The surface this binder covers on enterobactin synthase component D from Photorhabdus is built from several helices, short stretches of strand and neighbouring loops. It mixes hydrophobic and aromatic side chains with both acidic and basic ones. The binder is a 64-residue minibinder that meets it with its first helix, several loops and the edge of its strands. All structures and outcomes here are computational predictions, not experimental measurements.

Target sequence: MEQTVIHTNQASLPEYDNGFITQIEYGTVVKHPQVHFWHARFDLSYYHDELFEQLNLPFPATLTKAVKKRRAEYLAARYCARQLLAQLGQPAFNLISGHDRAPIWPQNICGSVSHSSHCAIVLAAPQTHNRLIGVDIEAIVDRQNIDEITKMIVNDKEIQLLKHCHLPLEQAFTLAFSVKESLYKALYPQVKRFFGFEAAEIIALSLENNEITLALRETLTPHYPAGTLFRGQFIIYPQEILTLIIQ

Starting binder sequence: MLSSEEKLKLVQLSVRRVLNLDGLSKDDFKLVKEDDNYLTIFVDGVKIKAIFKEGNKVEVIEIE

In silico complex, binder last:
């Protein structure tokens, strides 16, 4: 399943991080080999602020009031971004957040960042005409939380599709949420405004191909009218789901 | 027609997108004030006003 979506290599762990980063993988997306990724797992209990200096990453003023979890996630994500950007010819570039909190990528590079309390993943590629990249990683929802999110995220047609896709309900609804988040992230640089979950509808899902298709139900810009299709990919891990929107 | 509980959940889901924040859980949100058509919420060091719109949409305004 994983091998059909990403081509993975193991990376050496950073020296002198006191065991904060526990695993690093990197590689490319099989169906989009120009798109690179870095994926780090980390142990929050080993986080301390001095890791930014030890890993030679700037500590932004905006994190001063953030809780430990948020600071650790940011550190892991920016470490991955540094490694990835070096592969793309930008070894000294520090990925910072803009006024809207979205990352500011180097000129001629597009990418997407996601993280949880246990890992961070970054995708990036050289920007070609209108390339879209969105990534999202989500912890699989508990059974008792399914009803809370269902009607906010998916309509009745989508619910029927998800109930008949041969996944446990927790995985199916987490997948639906995550792929809509990935689509939002992919489109946001072009749309530059909020749009809700109802703006896209899941219309097809293939476990065999690890693919999920969405159709826009609203025109978001003249370039992205209602009816536009997006194909997403996904990987189901034991406790998390990763989704990708690449175009 | 959303209940108060449903309004809070919708705001929690929407704030991730509006603030471009990943990894938020419901424990990261603190309700500060509830009024007729909006909530005031503290999240990740940011105070926001979440205004309910038609069609289960939320407008989020960052406040100090």
């Amino acid at each position: 399943m994983e091998q059909t979506v990403i081509h993975t290599n193991q990376a050496s762990l950073p020296e002198y991080d006191n065991g904060f980063i526990t695993q690093i993988e990197y590689g490319t997306v099989v169906k989009h080999p120009q798109v690179h990724f870095w994926h780090a797992r980390f142990d929050l209990s080993y986080y301390h602020d001095e890791l930014f200096e030890q890993l030679n990453l700037p500590f932004p003023a905006t994190l001063t009031k953030a809780v430990k979890k948020r600071r650790a996630e940011y550190l892991a994500a920016r470490y991955c971004a540094r490694q990835l950007l070096a592969q793309l010819g930008q070894p000294a570039f520090n990925l910072i957040s803009g006024h809207d909190r979205a990352p500011i990528w180097p000129q001629n590079i597009c990418g997407s960042v996601s993280h949880s309390s246990h890992c961070a993943i970054v995708l990036a590629a050289p920007q070609t005409h209108n390339r879209l990249i969105g990534v999202d990683i989500e912890a699989i929802v508990d059974r008792q939380n399914i009803d809370e999110i269902t009607k906010m995220i998916v309509n009745d047609k989508e619910i029927q599709l998800l109930k008949h896709c041969h996944l446990p309900l927790e995985q199916a609804f987490t997948l639906a949420f995550s792929v809509k988040e990935s689509l939002y992230k992919a489109l946001y640089p072009q749309v530059k405004r909020f749009f809700g979950f109802e703006a896209a509808e899941i219309i097809a899902l293939s476990l065999e191909n690890n693919e999920i298709t969405l159709a826009l139900r609203e025109t978001l810009t003249p370039h992205y009218p209602a009816g536009t299709l997006f194909r997403g990919q996904f990987i189901i891990y034991p406790q998390e789901i990763l989704t990708l929107i690449i175009q | 027609m959303l209940s108060s509980e449903e309004k809070l959940k919708l705001v929690q889901l929407s704030v991730r997108r509006v603030l471009n924040l990943d990894g938020l859980s419901k424990d990261d949100f603190k309700l500060v004030k509830e009024d007729d058509n909006y909530l005031t919420i503290f999240v990740d060091g940011v105070k926001i006003k979440a205004i309910f719109k038609e069609g289960n949409k939320v407008e989020v305004i960052e406040i100090e």

Each candidate mutates the binder and is compared with the running best, which at first is the starting design.

What happens when R17N is made in the binder's first helix?

Result: The modelled interface deteriorates sharply. Arg17 forms a salt bridge with the target's Glu181, hydrogen-bonds to the backbone of Lys180, Phe195 and Gly196, and lies against Tyr184, Phe194 and Phe197. With Asn17, no reliable bound arrangement emerges. Asparagine is probably too short to reach these partners, and it has no charge to offer Glu181.

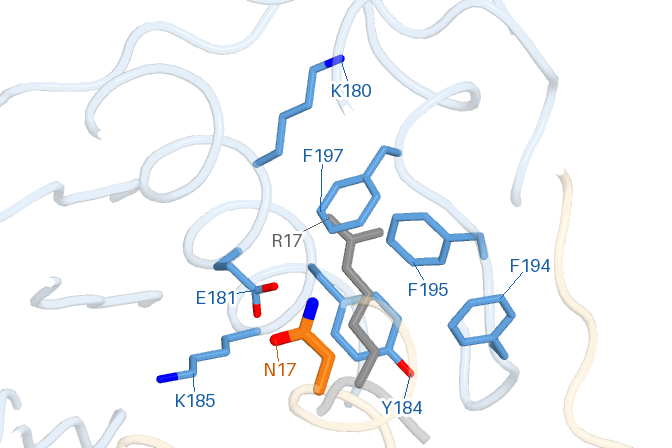
R17N is shown near the target's Glu181, Tyr184 and Phe197, with the old side chain gray, the new one orange and target residues blue. In every panel, a dashed line is a polar contact in that particular model; the discussion ignores those that don't recur across predictions.

How does the binder fare with V46I+N56Y, in its third strand and a loop?

Result: Predicted binding is stronger, and this candidate becomes the running best. Val46 only grazes the target's Arg101, whereas the larger Ile46 rests against it. Asn56 has no consistent partner, but Tyr56 lies against the target's Lys151 and Met152, whose long side chains suit an aromatic ring. Either added contact could contribute, since the mutations are not tested separately.

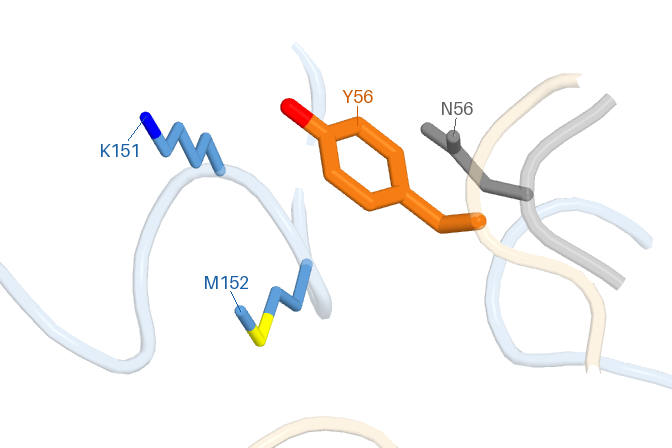
N56Y is shown beside the target's Lys151 and Met152.

What does D22Y do in the loop after the first helix?

Result: The candidate scores below the running best. Asp22 hydrogen-bonds to the target's Ser114 and His115 and forms a salt bridge with Lys185, though it also sits near the like-charged Asp136. Tyr22 lies against Asp100 and Arg101 instead. The binder shifts, and its Arg16 loses salt bridges to the target's Asp136 and Glu181. Despite new polar contacts elsewhere, this site appears to prefer the small, charged side chain.

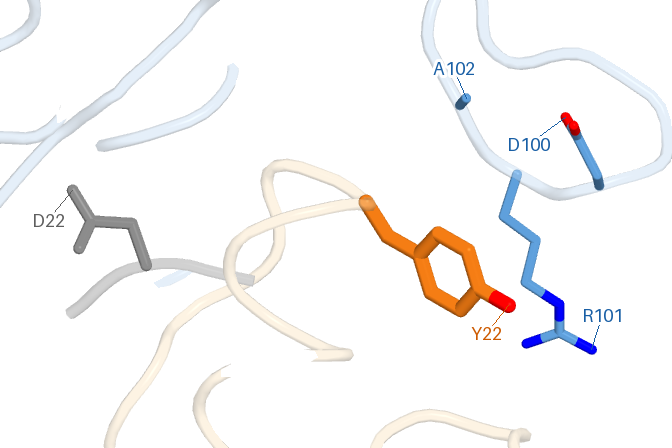
D22Y is shown near the target's Asp100, Arg101 and Ala102, with the old binder laid onto the new pose.

Does E62T, in the fourth strand, change the prediction?

Result: Predicted affinity is about the same, and Glu62 stays. Its salt bridge with the target's Arg101 disappears, and Thr62 finds no lasting partner. That bridge may be worth little, or its loss may be offset by a new one between the binder's Asp28 and the target's Arg70.

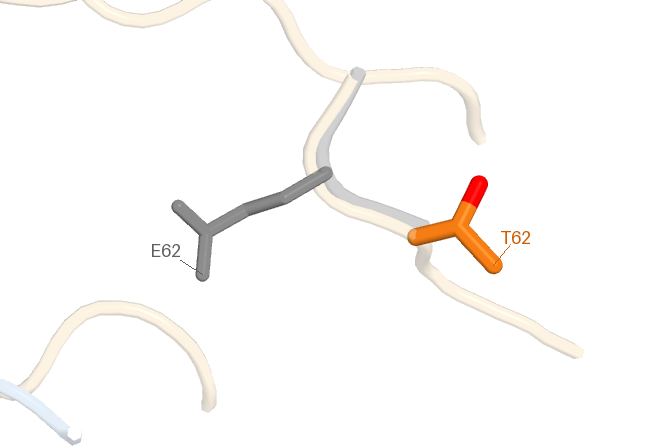
E62T is shown with the old binder laid onto the new pose and no target residue close enough to draw.

What follows from K9M in the first helix?

Result: The modelled interface improves, and Met9 is carried forward. In the running best, Lys9 touches the target's Ile149 and Met152, while Met9 in this candidate touches only Ile149. The contacts at this position therefore do not explain the gain. An uncharged side chain may suit these hydrophobic neighbours better, and new contacts from the binder's Asp22 and Asp28 may also help.

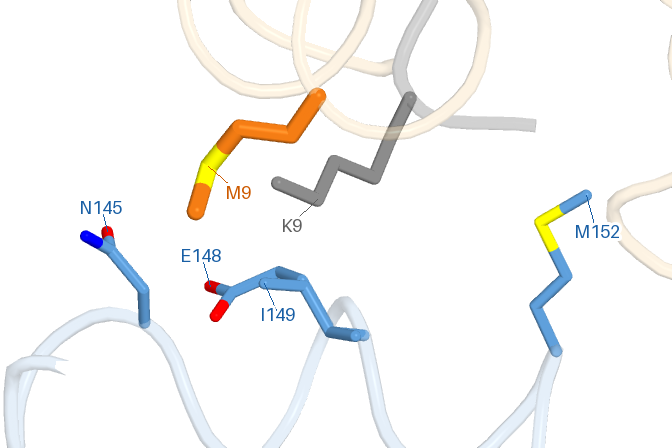
K9M is shown among the target's Asn145, Glu148, Ile149 and Met152.

What is the effect of R17Y+L19W, both in the first helix?

Result: Predicted binding is far weaker. Tyr17 keeps the aromatic neighbours and some backbone hydrogen bonds, but it cannot form the salt bridge with the target's Glu181. Trp19 leans on the target's Arg101, which Leu19 only brushes. The pose moves, and the binder's Leu13 loses the target's Ile153 and Phe197. The missing arginine is a plausible cause, but the bulky tryptophan could share the blame.

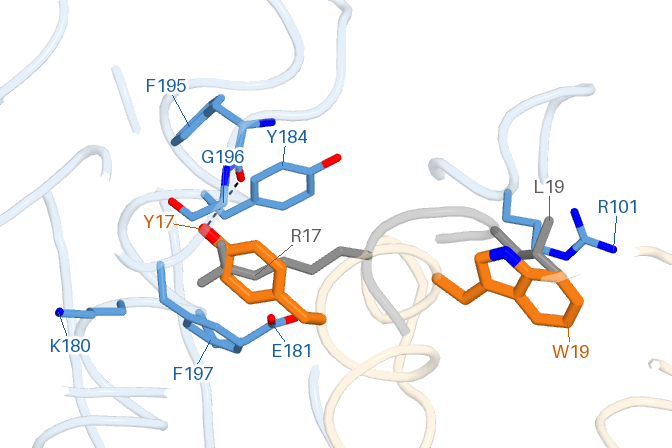
R17Y+L19W is shown with the target's Arg101, Glu181, Tyr184 and Phe197.

How does L19E, near the end of that helix, compare?

Result: It scores far below the running best. Glu19 gains a salt bridge with the target's Arg101, where Leu19 makes little contact. Elsewhere, however, the binder's Arg16 loses its bridge to Glu181, Asn20 its hydrogen bond to the Asp100 backbone, and Met9 its contact with Ile149. These losses may outweigh the new pairing, so an extra salt bridge is best judged along with the rest of the interface.

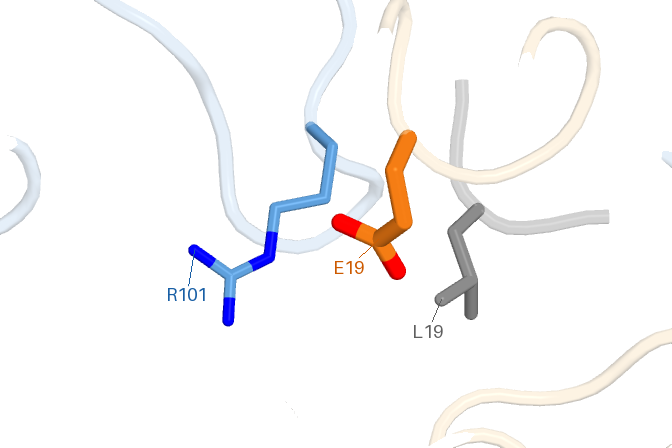
L19E is shown next to the target's Arg101.

What about E5K, at the start of the first helix?

Result: The mutation is predicted to stabilize the complex and joins the running best. Glu5 hardly reaches the target's Asn145. Lys5 hydrogen-bonds to Asn145 and the backbone of Gln144, and forms a salt bridge with Glu148. Reversing the charge probably helps because it places a hydrogen-bond donor and a positive charge beside an acidic stretch of target helix.

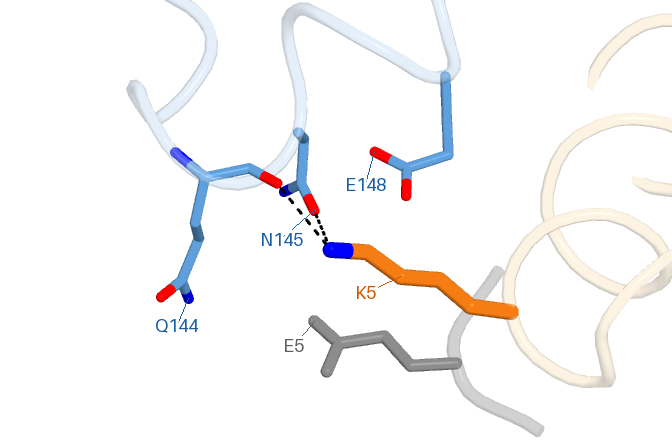
E5K is shown beside the target's Gln144, Asn145 and Glu148.

Where does the pair of loop mutations N20R+D28Q leave the design?

Result: Predicted affinity falls steeply. Asn20 hydrogen-bonds to the target's Tyr188 and the Asp100 backbone. Arg20 keeps neither bond, and it brings a positive charge against the target's Arg101. Meanwhile, neutral Gln28 gives up the salt bridges that Asp28 makes with the target's Lys69 and Arg70. Both changes look unfavorable, and this candidate cannot divide the cost between them.

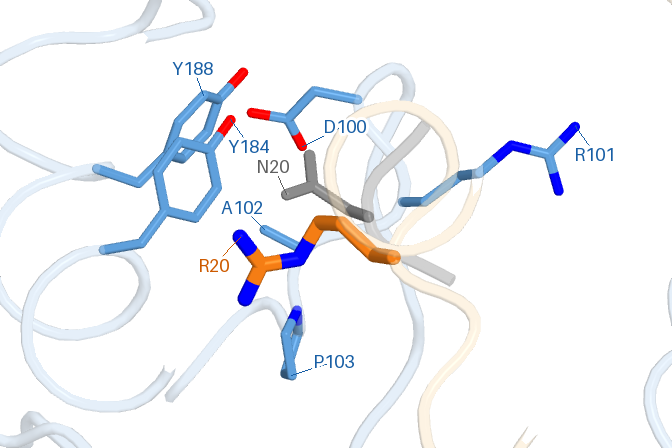
N20R is shown near the target's Asp100, Arg101, Ala102 and Tyr188.

What happens with N20L in the loop after the first helix?

Result: The modelled interface is essentially as good as before, and Asn20 is retained. Leu20 gives up both hydrogen bonds but fits against the target's Asp100, Ala102 and Tyr188. Nonpolar contact can apparently stand in for those bonds, so their loss alone is unlikely to explain the previous result.

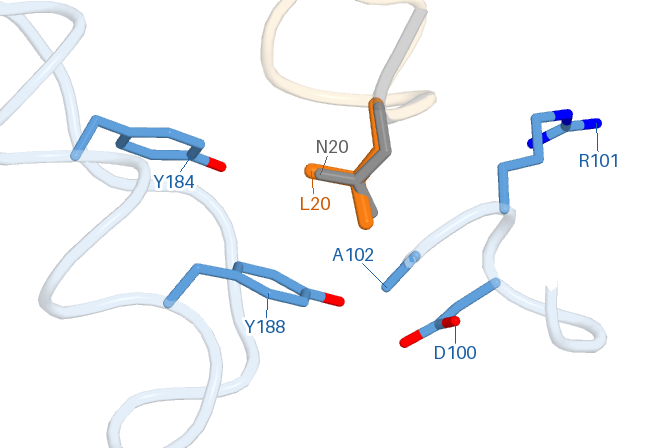
N20L is shown near the target's Asp100, Ala102 and Tyr188.

How does the binder respond to the loop mutation D44Y?

Result: The change is predicted to destabilize the complex. Asp44 touches the target's Ala66 and forms a salt bridge with Arg70. Tyr44 still meets Arg70 but has no charge to pair with it, and the binder's Asp28 loses close contact with Lys69 and Arg70. This basic patch seems better served by a small acid than by a ring.

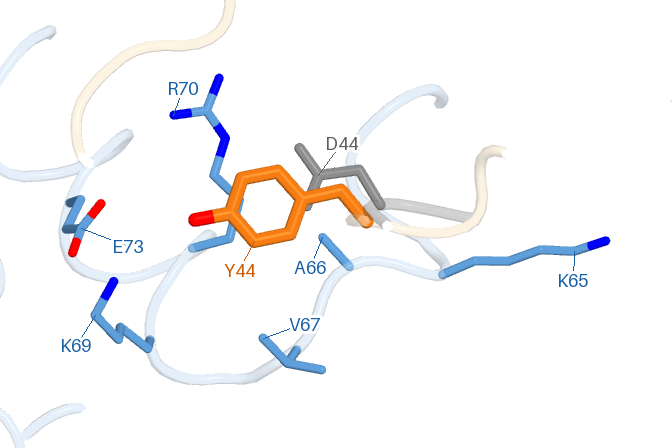
D44Y is shown beside the target's Ala66, Lys69 and Arg70.

What comes of L13I+I48A, in the first helix and third strand?

Result: The candidate scores about level with the running best, and neither mutation is kept. Leu13 nestles among the target's Met152, Ile153, Phe177 and Phe197, and Ile13 reaches all but Ile153. Position 48 has no stable contact with the target as either residue. The hydrophobic patch appears to tolerate a modest change of shape.

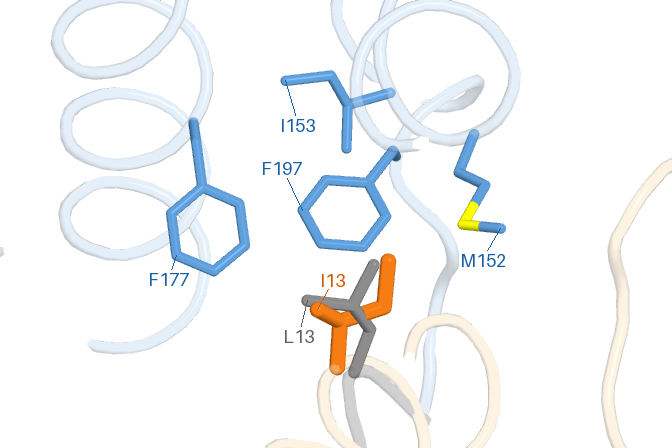
L13I is shown among the target's Met152, Ile153, Phe177 and Phe197.

What does the first-helix mutation R17E do?

Result: Predicted binding is much weaker. The salt bridge, backbone hydrogen bonds and aromatic contacts of Arg17 give way to a model with no dependable placement of the binder. Glutamate would bring a negative charge toward the target's Glu181, and its side chain cannot donate hydrogen bonds to backbone carbonyls.

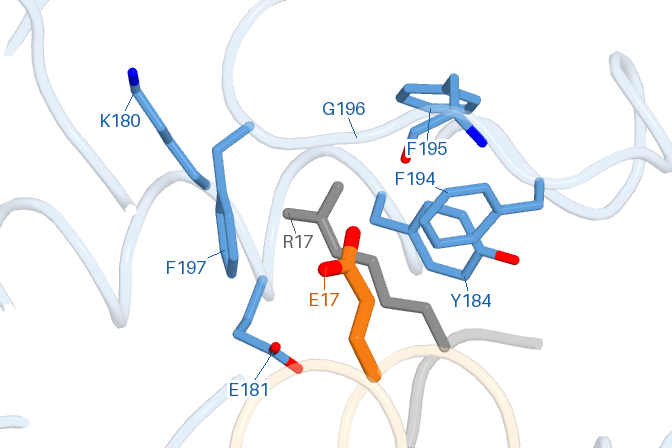
R17E is shown near the target's Lys180, Glu181, Tyr184 and Phe197.

Does the loop mutation D28S make a difference?

Result: Predicted affinity falls. Asp28 pairs with both Lys69 and Arg70 of the target, while Ser28 scarcely reaches them. No other contact changes stand out, which points to the lost charge pairing. The same loss probably accounts for part of the drop with N20R+D28Q.

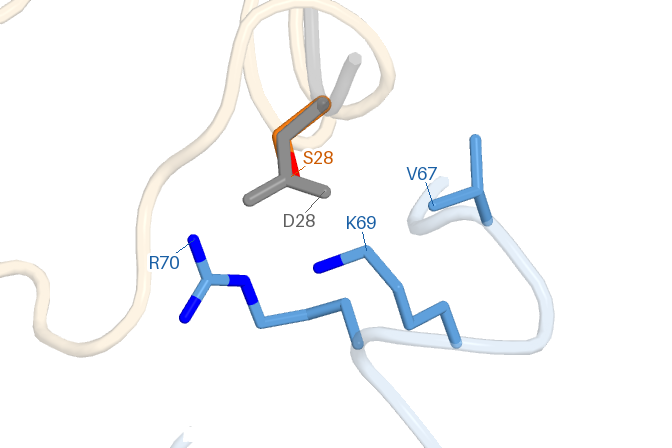
D28S is shown near the target's Val67, Lys69 and Arg70.

And what of R17A in the first helix?

Result: The modelled interface deteriorates greatly. Ala17 touches the target's Tyr184 and Lys185, and its backbone hydrogen-bonds to Glu181. The salt bridge is gone, though, as are the contacts with Phe194 and Phe197 and the bonds to the Lys180 and Phe195 backbone. Farther away, the binder's Lys5 loses its hydrogen bonds. Every replacement tried at position 17 removes the long, positive side chain, and every such candidate scores far lower, suggesting that arginine anchors the helix.

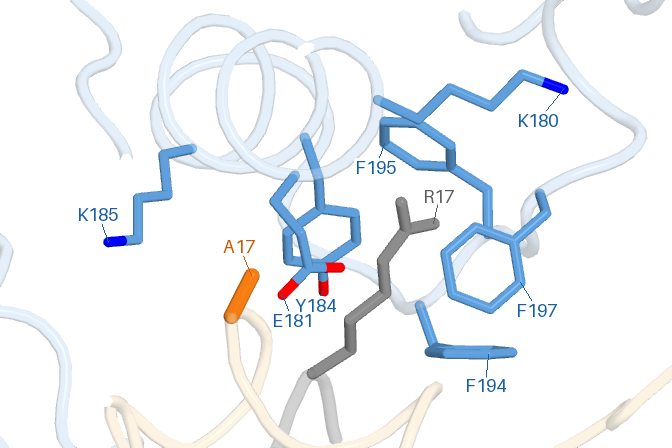
R17A is shown near the target's Glu181, Tyr184, Lys185 and Phe194.

How does L21M fare in the loop after the first helix?

Result: Predicted binding is effectively unchanged, so Leu21 remains. Leucine skims the target's Arg70 and Arg101. Met21 settles against Arg101, but the binder's Ile46 loses its contact with that same residue. One contact seems simply to replace another.

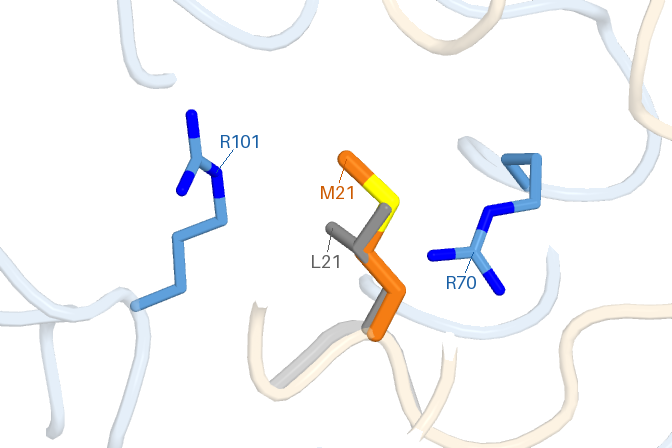
L21M is shown near the target's Arg70 and Arg101.

The best design overall carries E5K+K9M+V46I+N56Y. It scores far above the starting design, and its interface is predicted with confidence.

Final binder sequence: MLSSKEKLMLVQLSVRRVLNLDGLSKDDFKLVKEDDNYLTIFVDGIKIKAIFKEGYKVEVIEIE

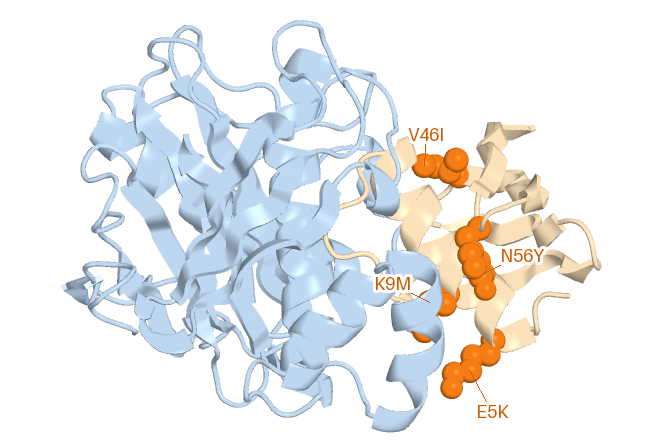
The whole final complex is shown with the target pale blue, the binder pale orange and the side chains that differ from the start as orange spheres.

The predictions favor a binder anchored by arginine at position 17, where one side chain pairs with the target's Glu181, bonds to the target's backbone and lies among its aromatic rings. The binder's Arg16 bridges the target's Asp136, Glu138 and Glu181, although it is never mutated here. Along the same helix, the models favor leucine or isoleucine at 13 for the patch around the target's Met152 and Phe197, methionine over lysine at 9 beside Ile149, and lysine at 5 facing Glu148. Ile46 and Tyr56 are favored as a pair, adding contact with the target's Arg101, Lys151 and Met152.

In the binder's loops, the predictions favor aspartates: at 22 for the target's His115 and Lys185, and at 28 and 44 for the basic patch of Lys69 and Arg70. Positions 20, 21 and 62 tolerate leucine, methionine and threonine respectively, without a predicted gain. The changes to avoid, by these calculations, are replacing Arg17, trading those aspartates for neutral side chains, and placing glutamate at 19, even though it offers the target's Arg101 a salt bridge.